The target was a GST N-terminal domain-containing protein from Trichosporonaceae.

Target sequence: MPHIVLHHLNQSRSERIFWLLEELNLPYEVKVHFRTPEGRGPPSLKDVSPVGKAPAVTVDGRVLTESGFIAHYLLAHLSQQSGNADLESPASDDSIFWSHFAEGSLMLNLQAAVTAMRVQQGFAAYRSLYLLLFFQRGASALSDFLQKIAQNNVRPMLGEAEAFLEKHRNFSGSDKIGEGDFLMFYPLHSIAKGARKGQYEVGDATKRWIDSVLARPAYQRAVARMEEEEKAQRAKL

Starting minibinder sequence: GLKEMVESLISVAEIFADDPNQPEASEIAEILEKVLPAIDKGVDEEKLEEIVPNAFEQIIEIIERYNQ

Here is the predicted structure of the unmutated complex.
């Protein structure tokens, strides 16, 4: 029986790892790392790995980082122990593609716009009113520009995902759930129902796929488990 | 701070700088990169009041062309 610990940062992409672990249906521990009042990741994440970023998972003491690799490793090494016939192993080429697409294309563009907006919000510290006016004006224009570029990139990416799901049940290219599904869910859910709702059109095949994940008992357990662990561990602070 | 904010803008613009369909991103990154050394060296406020507004006027002109 593997000893699995999820190092979860609240309000982060590590939320997706709960779904994968519930689909594996193996025992796991959760250590919640709470954001500082400034919204940053806490120093305790550096105790897990030198980069100090979430998600991080340990399996029998081995530290796994990078969401795509975490998903790949857990599916490749632990899915047969799960008894879940829905899980893909070994990874298909389609799953590998969509796992990389999710992080290196889709999330990259979605996060670029957020970063630009946060810089715009941070201009209050300047000493000269003249410089402040130019930075506020320029940062607003630059933020709008970078958001427009990101949106123009995201729209055809959503089209590619839609076209693929019109032909396939899942991002694995089959009826199984693979690493491409675990990685694509977070950005697509954020666009359809979450923080990015209303910013992009979402096609019918993508909506059907999102709804199929939301309906999974393992996903529902994942949401409940995350909320329970955050509440319980915050109470101990 | 101002340095970290400019560095963040450069980093975001550089995400798009290699896209031949987005030449404006490369132009903007280059302009911001010219501002960063003046900020980093701690040049006086009078010099910054010359350099920074000029850089952002150029950036706004580039963005306005893109929005055509």
């Amino acid at each position: 029986m593997p000893h699995i610990v999820l190092h979860h940062l609240n309000q982060s992409r590590s939320e997706r790892i709960f779904w994968l672990l519930e689909e594996l249906n193996l025992p796991y521990e959760v250590k919640v790392h709470f954001r500082t009042p400034e919204g940053r990741g806490p120093p305790s994440l550096k105790d897990v790995s030198p980069v100090g970023k979430a998600p991080a998972v340990t399996v029998d003491g081995r530290v796994l980082t990078e969401s795509g690799f975490i998903a790949h490793y857990l599916l490749a090494h632990l899915s047969q122990q799960s008894g879940n016939a829905d899980l893909e192993s070994p990874a298909s080429d389609d799953s590998i593609f969509w796992s990389h697409f999710a992080e290196g294309s889709l999330m990259l563009n979605l996060q670029a716009a957020v970063t630009a907006m946060r810089v715009q919000q941070g201009f209050a510290a300047y000493r000269s009113l003249y410089l402040l006016l130019f930075f506020q004006r320029g940062a607003s224009a630059l933020s709008d520009f970078l958001q427009k570029i990101a949106q123009n990139n995201v729209r055809p990416m959503l089209g590619e995902a839609e076209a693929f799901l019109e032909k396939h049940r899942n991002f694995s290219g089959s009826d199984k759930i693979g690493e491409g599904d675990f990685l694509m869910f977070y950005p697509l859910h954020s666009i359809a129902k979450g923080a990015r709702k209303g910013q992009y059109e979402v096609g019918d095949a993508t909506k059907r796929w999102i709804d199929s994940v939301l309906a999974r008992p393992a996903y529902q357990r994942a949401v409940a488990r995350m909320e329970e662990e955050e509440k319980a561990q915050r109470a101990k602070l | 701070g101002l340095k970290e904010m400019v560095e963040s803008l450069i980093s975001v613009a550089e995400i798009f700088a290699d896209d031949p369909n987005q030449p404006e991103a490369s132009e903007i990154a280059e302009i911001l990169e010219k501002v960063l050394p003046a900020i980093d060296k701690g040049v006086d406020e009078e010099k910054l009041e010359e350099i920074v507004p000029n850089a952002f006027e150029q950036i706004i002109e580039i963005i306005e062309r893109y929005n055509q």

All structures and binding effects were computed rather than measured, and may be mistaken.

The first variant carried E49D in binder helix 3, where Glu49 hydrogen-bonded to target Ser128 and lay against Tyr130 and Leu131. Predicted binding strength was level with the reference, the best design so far and here the starting one. The shorter Asp49 lost the hydrogen bond and only grazed the other two residues, suggesting that these glutamate contacts contributed little.

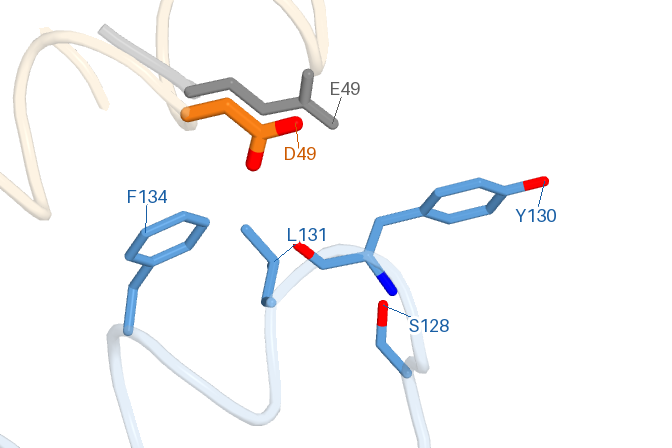
E49D near target Ser128, Tyr130 and Leu131, with the old side chain gray, the new one orange and target residues blue. Each close-up shows one of several predicted models, with close polar atoms joined by dashes; the text goes by what most predictions agree on, which may be fewer bonds.

L2F and F16Y were combined in helix 1. Leu2 had contacted target Tyr126 and Phe135, and Phe16 target Ala112, Leu146, Ile149 and Ala150. Affinity was expected to stay put. Phe2 retained only Phe135, while Tyr16 traded Ala112 and Leu146 for a hydrogen bond to target Asn109, so gains and losses may have cancelled.

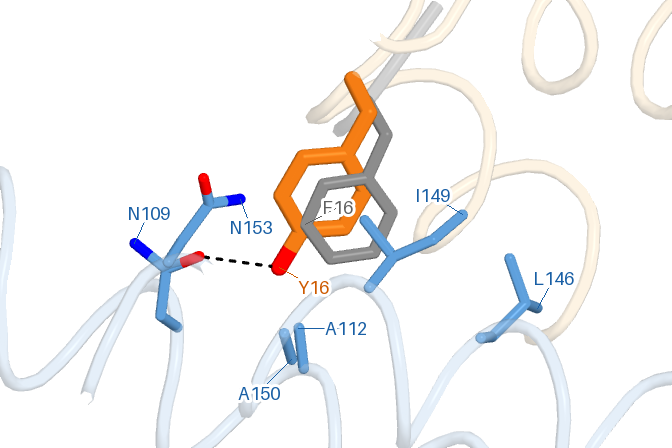
F16Y with target Asn109, Ala112, Leu146, Ile149 and Ala150.

F16Y was next joined by M5L and I60L. Met5 had rested on target Val119, Gly122, Phe123 and Tyr126, and Ile60 on target Arg137 and Gly138. The variant kept its predicted affinity. Tyr16 again bonded to Asn109, Leu5 lost Tyr126, and Leu60 made only marginal contact. The conservative exchanges appeared tolerable together.

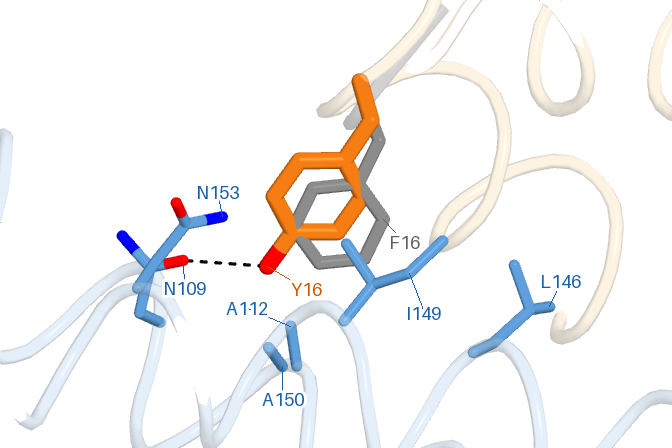
F16Y beside target Asn109, Ile149 and Ala150.

L2F was then tested with V52W and N67D. In helix 3, Val52 had touched target Leu131 and Phe135, and Asn67 had hydrogen-bonded to target Lys148. Versus the reference, the variant was modelled to bind about equally well. Phe2 added target Phe123 and Trp52 bonded to the backbone of target Phe134, perhaps offsetting the bond that Asp67 lost.

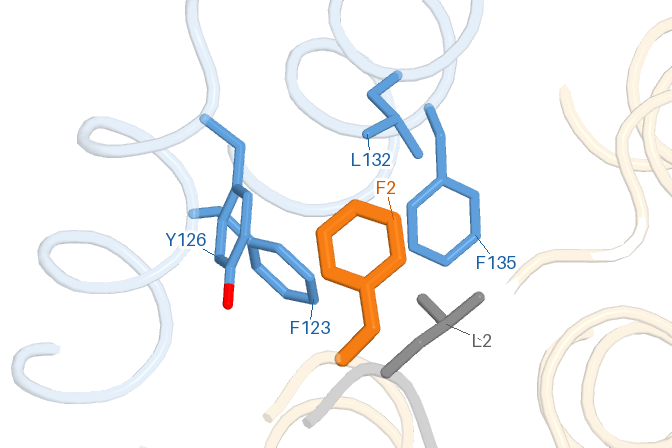
L2F among target Phe123, Tyr126 and Phe135.

M5L, V52A and Y66R altered two positions already examined and Tyr66, which lay on target Phe145. They had no clear effect on predicted binding. Leu5 preserved the methionine's contacts, Arg66 still met Phe145, and Ala52 scarcely reached target Phe135, suggesting little need for bulk at position 52.

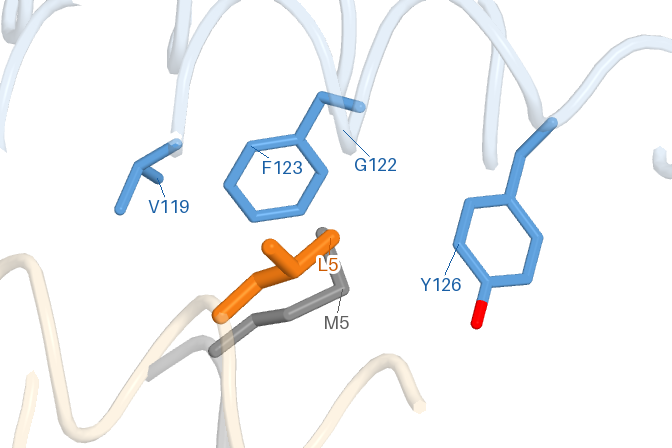
M5L against target Val119, Gly122, Phe123 and Tyr126.

L2F and F16Y returned alongside Q22Y, in the binder loop where Gln22 touched target Ile149. Computed binding strength was higher, and the variant became the reference. Tyr22 kept Ile149 and hydrogen-bonded to target Asn152, while Tyr16 bonded to Asn109. Because the other two mutations had been neutral as a pair, the gain probably came from Tyr22, whose ring can cover nonpolar surface while its hydroxyl reaches a polar partner.

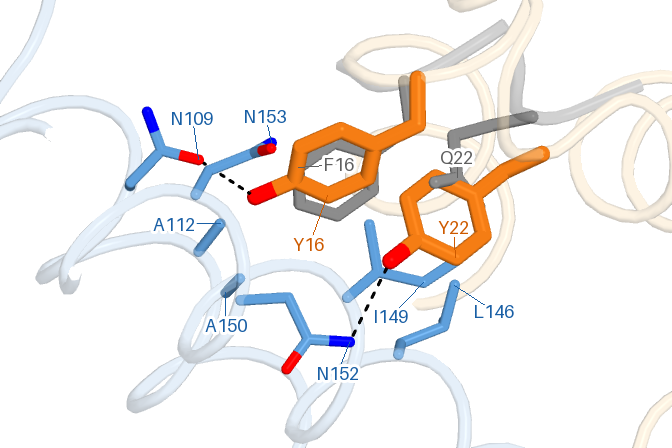
F16Y and Q22Y with target Asn109, Ile149, Ala150 and Asn152.

E24L, V52I and Y66H followed. Glu24, in helix 2, and Tyr66 both contacted target Phe145, and Val52 touched target Leu131. Affinity was predicted to decrease. Leu24 had no stable contact, Ile52 shifted to target Phe135, and His66 stayed on Phe145. Poorer coverage of Phe145 was a possible cause, though no mutation was isolated.

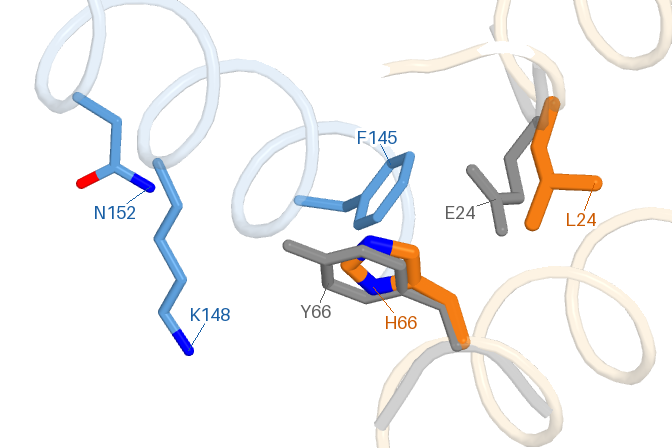
Y66H and E24L near target Phe145, Lys148 and Asn152.

F56Y added a hydroxyl to a helix 3 ring that sat on target Phe135 and Gly138. The variant lost affinity in the model. Tyr56 exchanged Phe135 for target Arg137, and the bond from binder Tyr22 to target Asn152 disappeared. The hydroxyl may have suited this largely nonpolar site poorly and displaced the binder.

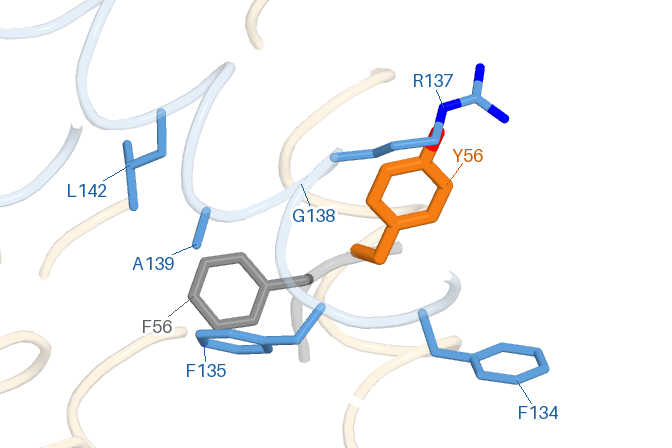
F56Y with target Phe135, Arg137 and Gly138.

F2W, I15L and D19Y were introduced together. Phe2 had contacted target Tyr126 and Phe135, Ile15 target Leu108, and Asp19 had only brushed target Asn153. Versus the reference, the variant was expected to bind worse. Trp2 added target Phe123 and the other two positions were much as before, which did not explain the decline, although binder Tyr22 again lost its bond to Asn152.

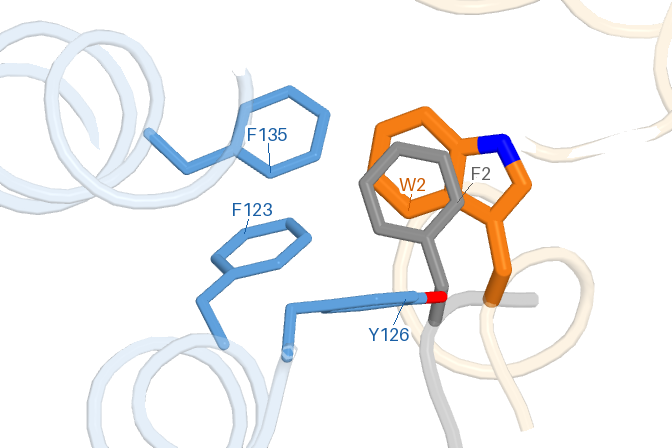
F2W among target Phe123, Tyr126 and Phe135.

P53A and I60L changed helix 3, where Pro53 met target Tyr130 and Phe134 and Ile60 met target Gly138. The pair improved predicted binding and was carried forward. Ala53 kept only Phe134 and Leu60 made glancing contacts, while binder Leu9 gained target Phe123. The contacts offered little explanation. Both new residues favor helices more than those they replaced, which may have helped, but their contributions were not separated.

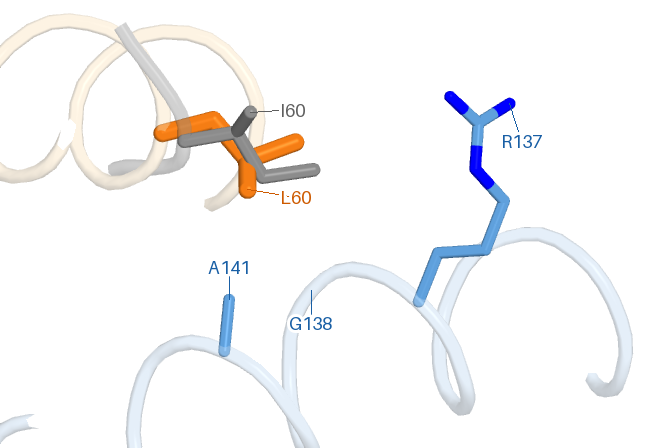
I60L near target Arg137, Gly138 and Ala141.

The next variant combined E24K, E49Y and F56M. Glu24 had touched target Phe145, Glu49 target Ser128 and Leu131, and Phe56 target Phe135, Gly138 and Ala139. Predicted binding strength was lower than for the reference. Lys24 made no lasting contact, Tyr49 lacked the Ser128 hydrogen bond, and Met56 lost Ala139. Any of these could have contributed.

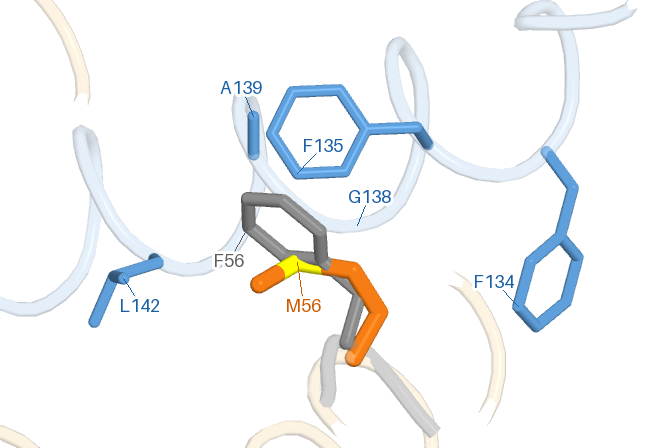
F56M with target Phe135, Gly138 and Ala139.

L9R placed a charge in helix 1, where Leu9 lay against target Val119, Phe123 and Leu142. Affinity was expected to remain about the same. Arg9 hydrogen-bonded to target Ser143 and the backbone of Thr115 and Ala116, and packed against Leu142 and Leu146. Binder Glu46 also gained a salt bridge to target Arg127. These additions may have balanced lost packing, including that of binder Phe2.

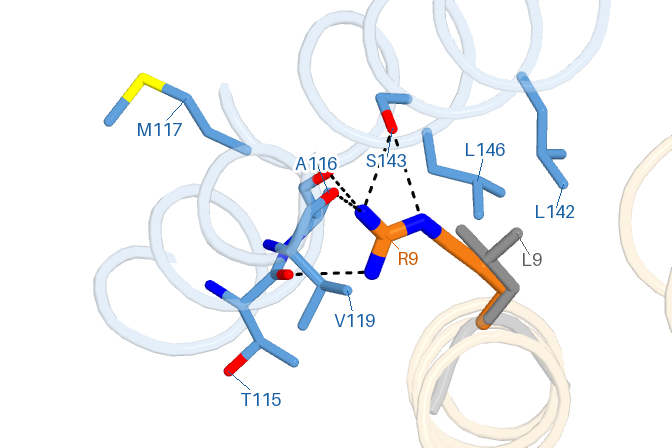
L9R with target Thr115, Ala116, Leu142, Ser143 and Leu146.

F2L, V52A and Y66K replaced three residues lying on target aromatics: Phe2 on Phe123, Tyr126 and Phe135, Val52 on Phe135, and Tyr66 on Phe145. The variant kept its computed affinity. Leu2 lost Tyr126, Ala52 retained Phe135, and Lys66 hardly reached Phe145, suggesting that neither binder ring was essential.

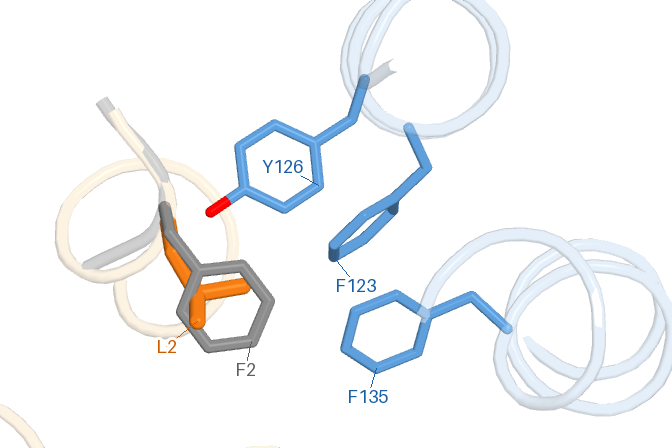
F2L among target Phe123, Tyr126 and Phe135.

E49Q removed the charge from Glu49, which hydrogen-bonded to target Ser128 and touched Leu131. The variant was predicted to bind far better and became the reference. Gln49 kept the hydrogen bond and now packed against target Leu129 and Leu132. Binder Val52 also gained Leu129, and Tyr22 gained target Phe145. A neutral amide probably settled among the leucines more easily than a carboxylate, while retaining the reach that aspartate lacked.

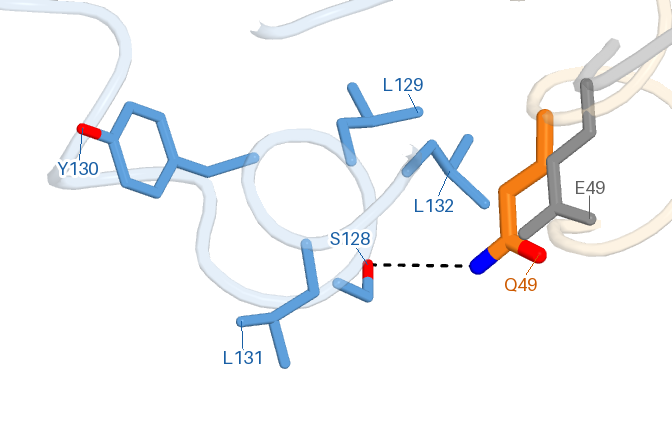
E49Q with target Ser128, Leu129, Leu131 and Leu132.

Y22K, E45K and L60Q came next. Tyr22 had covered target Phe145 and Ile149 and bonded to Asn152, Glu45 had bonded to target Ser128, and Leu60 had touched target Arg137. The mutations greatly weakened predicted binding. Lys22 kept Ile149 and bonded to target Asn153 instead, Lys45 lost steady contact, and Gln60 only skimmed target Ala141. Packing by binder Gln49 and Val52 also diminished, so the damage may have involved both ends of the interface.

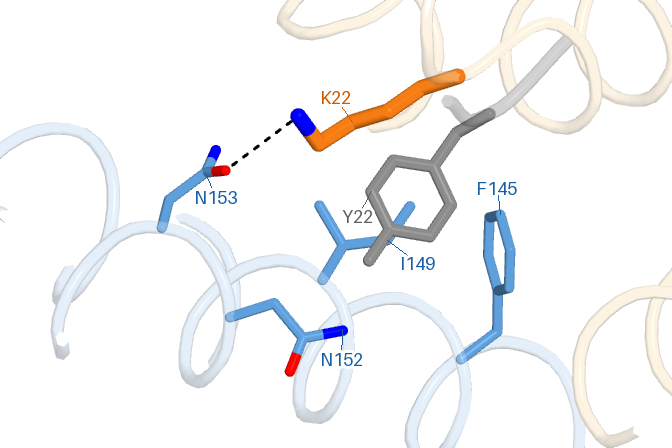
Y22K near target Phe145, Ile149, Asn152 and Asn153.

Y22A alone truncated the same loop tyrosine. Computed binding strength was far lower than for the reference. Ala22 retained target Ile149 but neither Phe145 nor the Asn152 bond, and the binder's distant packing on target Leu129 and Leu132 was reduced. The tyrosine therefore seemed to be an anchor that helped position the whole binder.

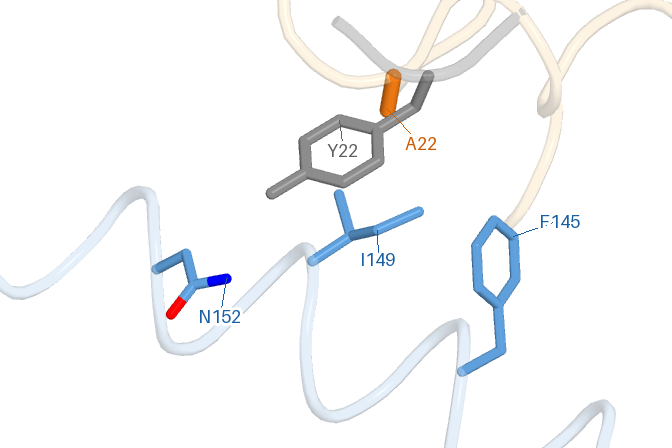
Y22A with target Phe145, Ile149 and Asn152.

S8L, F56V and E57D were then combined. Ser8 had grazed target Thr115 and Val119, Phe56 had contacted target Phe123, Phe135, Gly138 and Ala139, and Glu57 had touched target Phe134. Affinity was predicted to fall sharply. Leu8 packed more fully, but Val56 lost Phe123 and Ala139, Asp57 had no stable contact, and binder Phe2 and Met5 lost interactions with target Tyr126. An underfilled site at position 56 was a plausible cause, though not an isolated one.

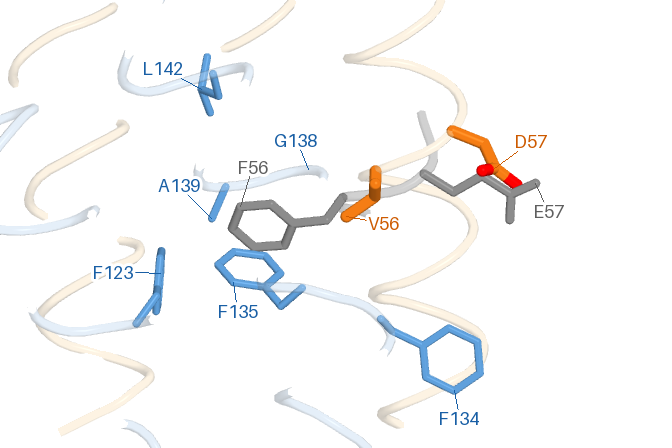
F56V and E57D with target Phe123, Phe134, Phe135 and Ala139.

Y66V shortened the residue lying on target Phe145 near the end of helix 3. The variant was modelled to keep its affinity. Val66 made only faint contact, and binder Tyr22 also left Phe145. This suggested that position 66 was permissive and that Tyr22 mattered for more than its Phe145 contact.

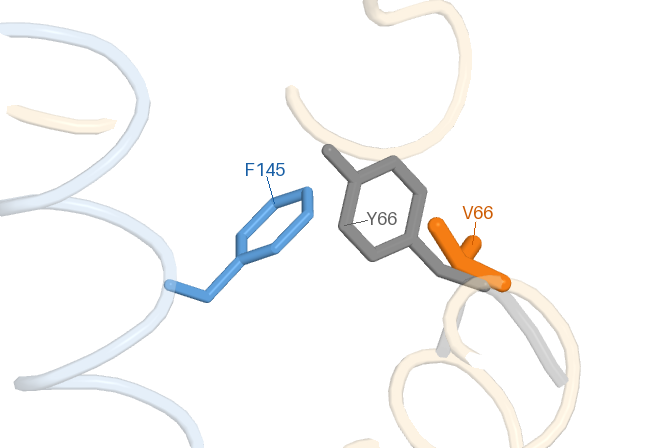
Y66V beside target Phe145.

The best design overall was the E49Q variant, which also carried L2F, F16Y, Q22Y, P53A and I60L. It was predicted to bind far better than the starting design, with a confidently modelled interface.

Final sequence: GFKEMVESLISVAEIYADDPNYPEASEIAEILEKVLPAIDKGVDEEKLQEIVANAFEQILEIIERYNQ

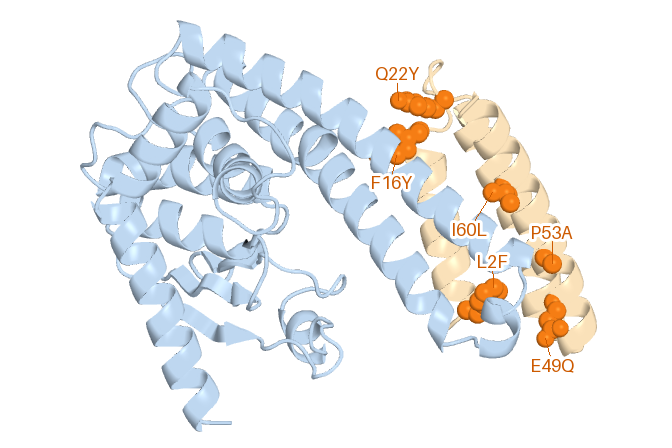
The final complex, with the target pale blue, the binder pale orange and side chains differing from the start as orange spheres.

The predictions favored a binder that covered the target's nonpolar helical surface, including Val119, Phe123, Phe135, Leu142 and Phe145, and made hydrogen bonds at its edges. Binder Met5, Leu9, Val12, Ile28 and Ile63 supplied much of that cover, although the last three were never varied and arginine was tolerated at position 9. The clearest preferences were tyrosine at 22, reaching target Ile149 and Asn152, neutral glutamine at 49, between target Ser128, Leu129 and Leu132, and phenylalanine at 56, against target Phe135. Ala53 and Leu60 were favored as a pair, while positions 2, 16, 52 and 66 accepted more than one side chain. The predictions argued against truncating Tyr22, restoring an acid at 49 or adding a hydroxyl to Phe56 and, less certainly, against shrinking Phe56 or replacing Glu24.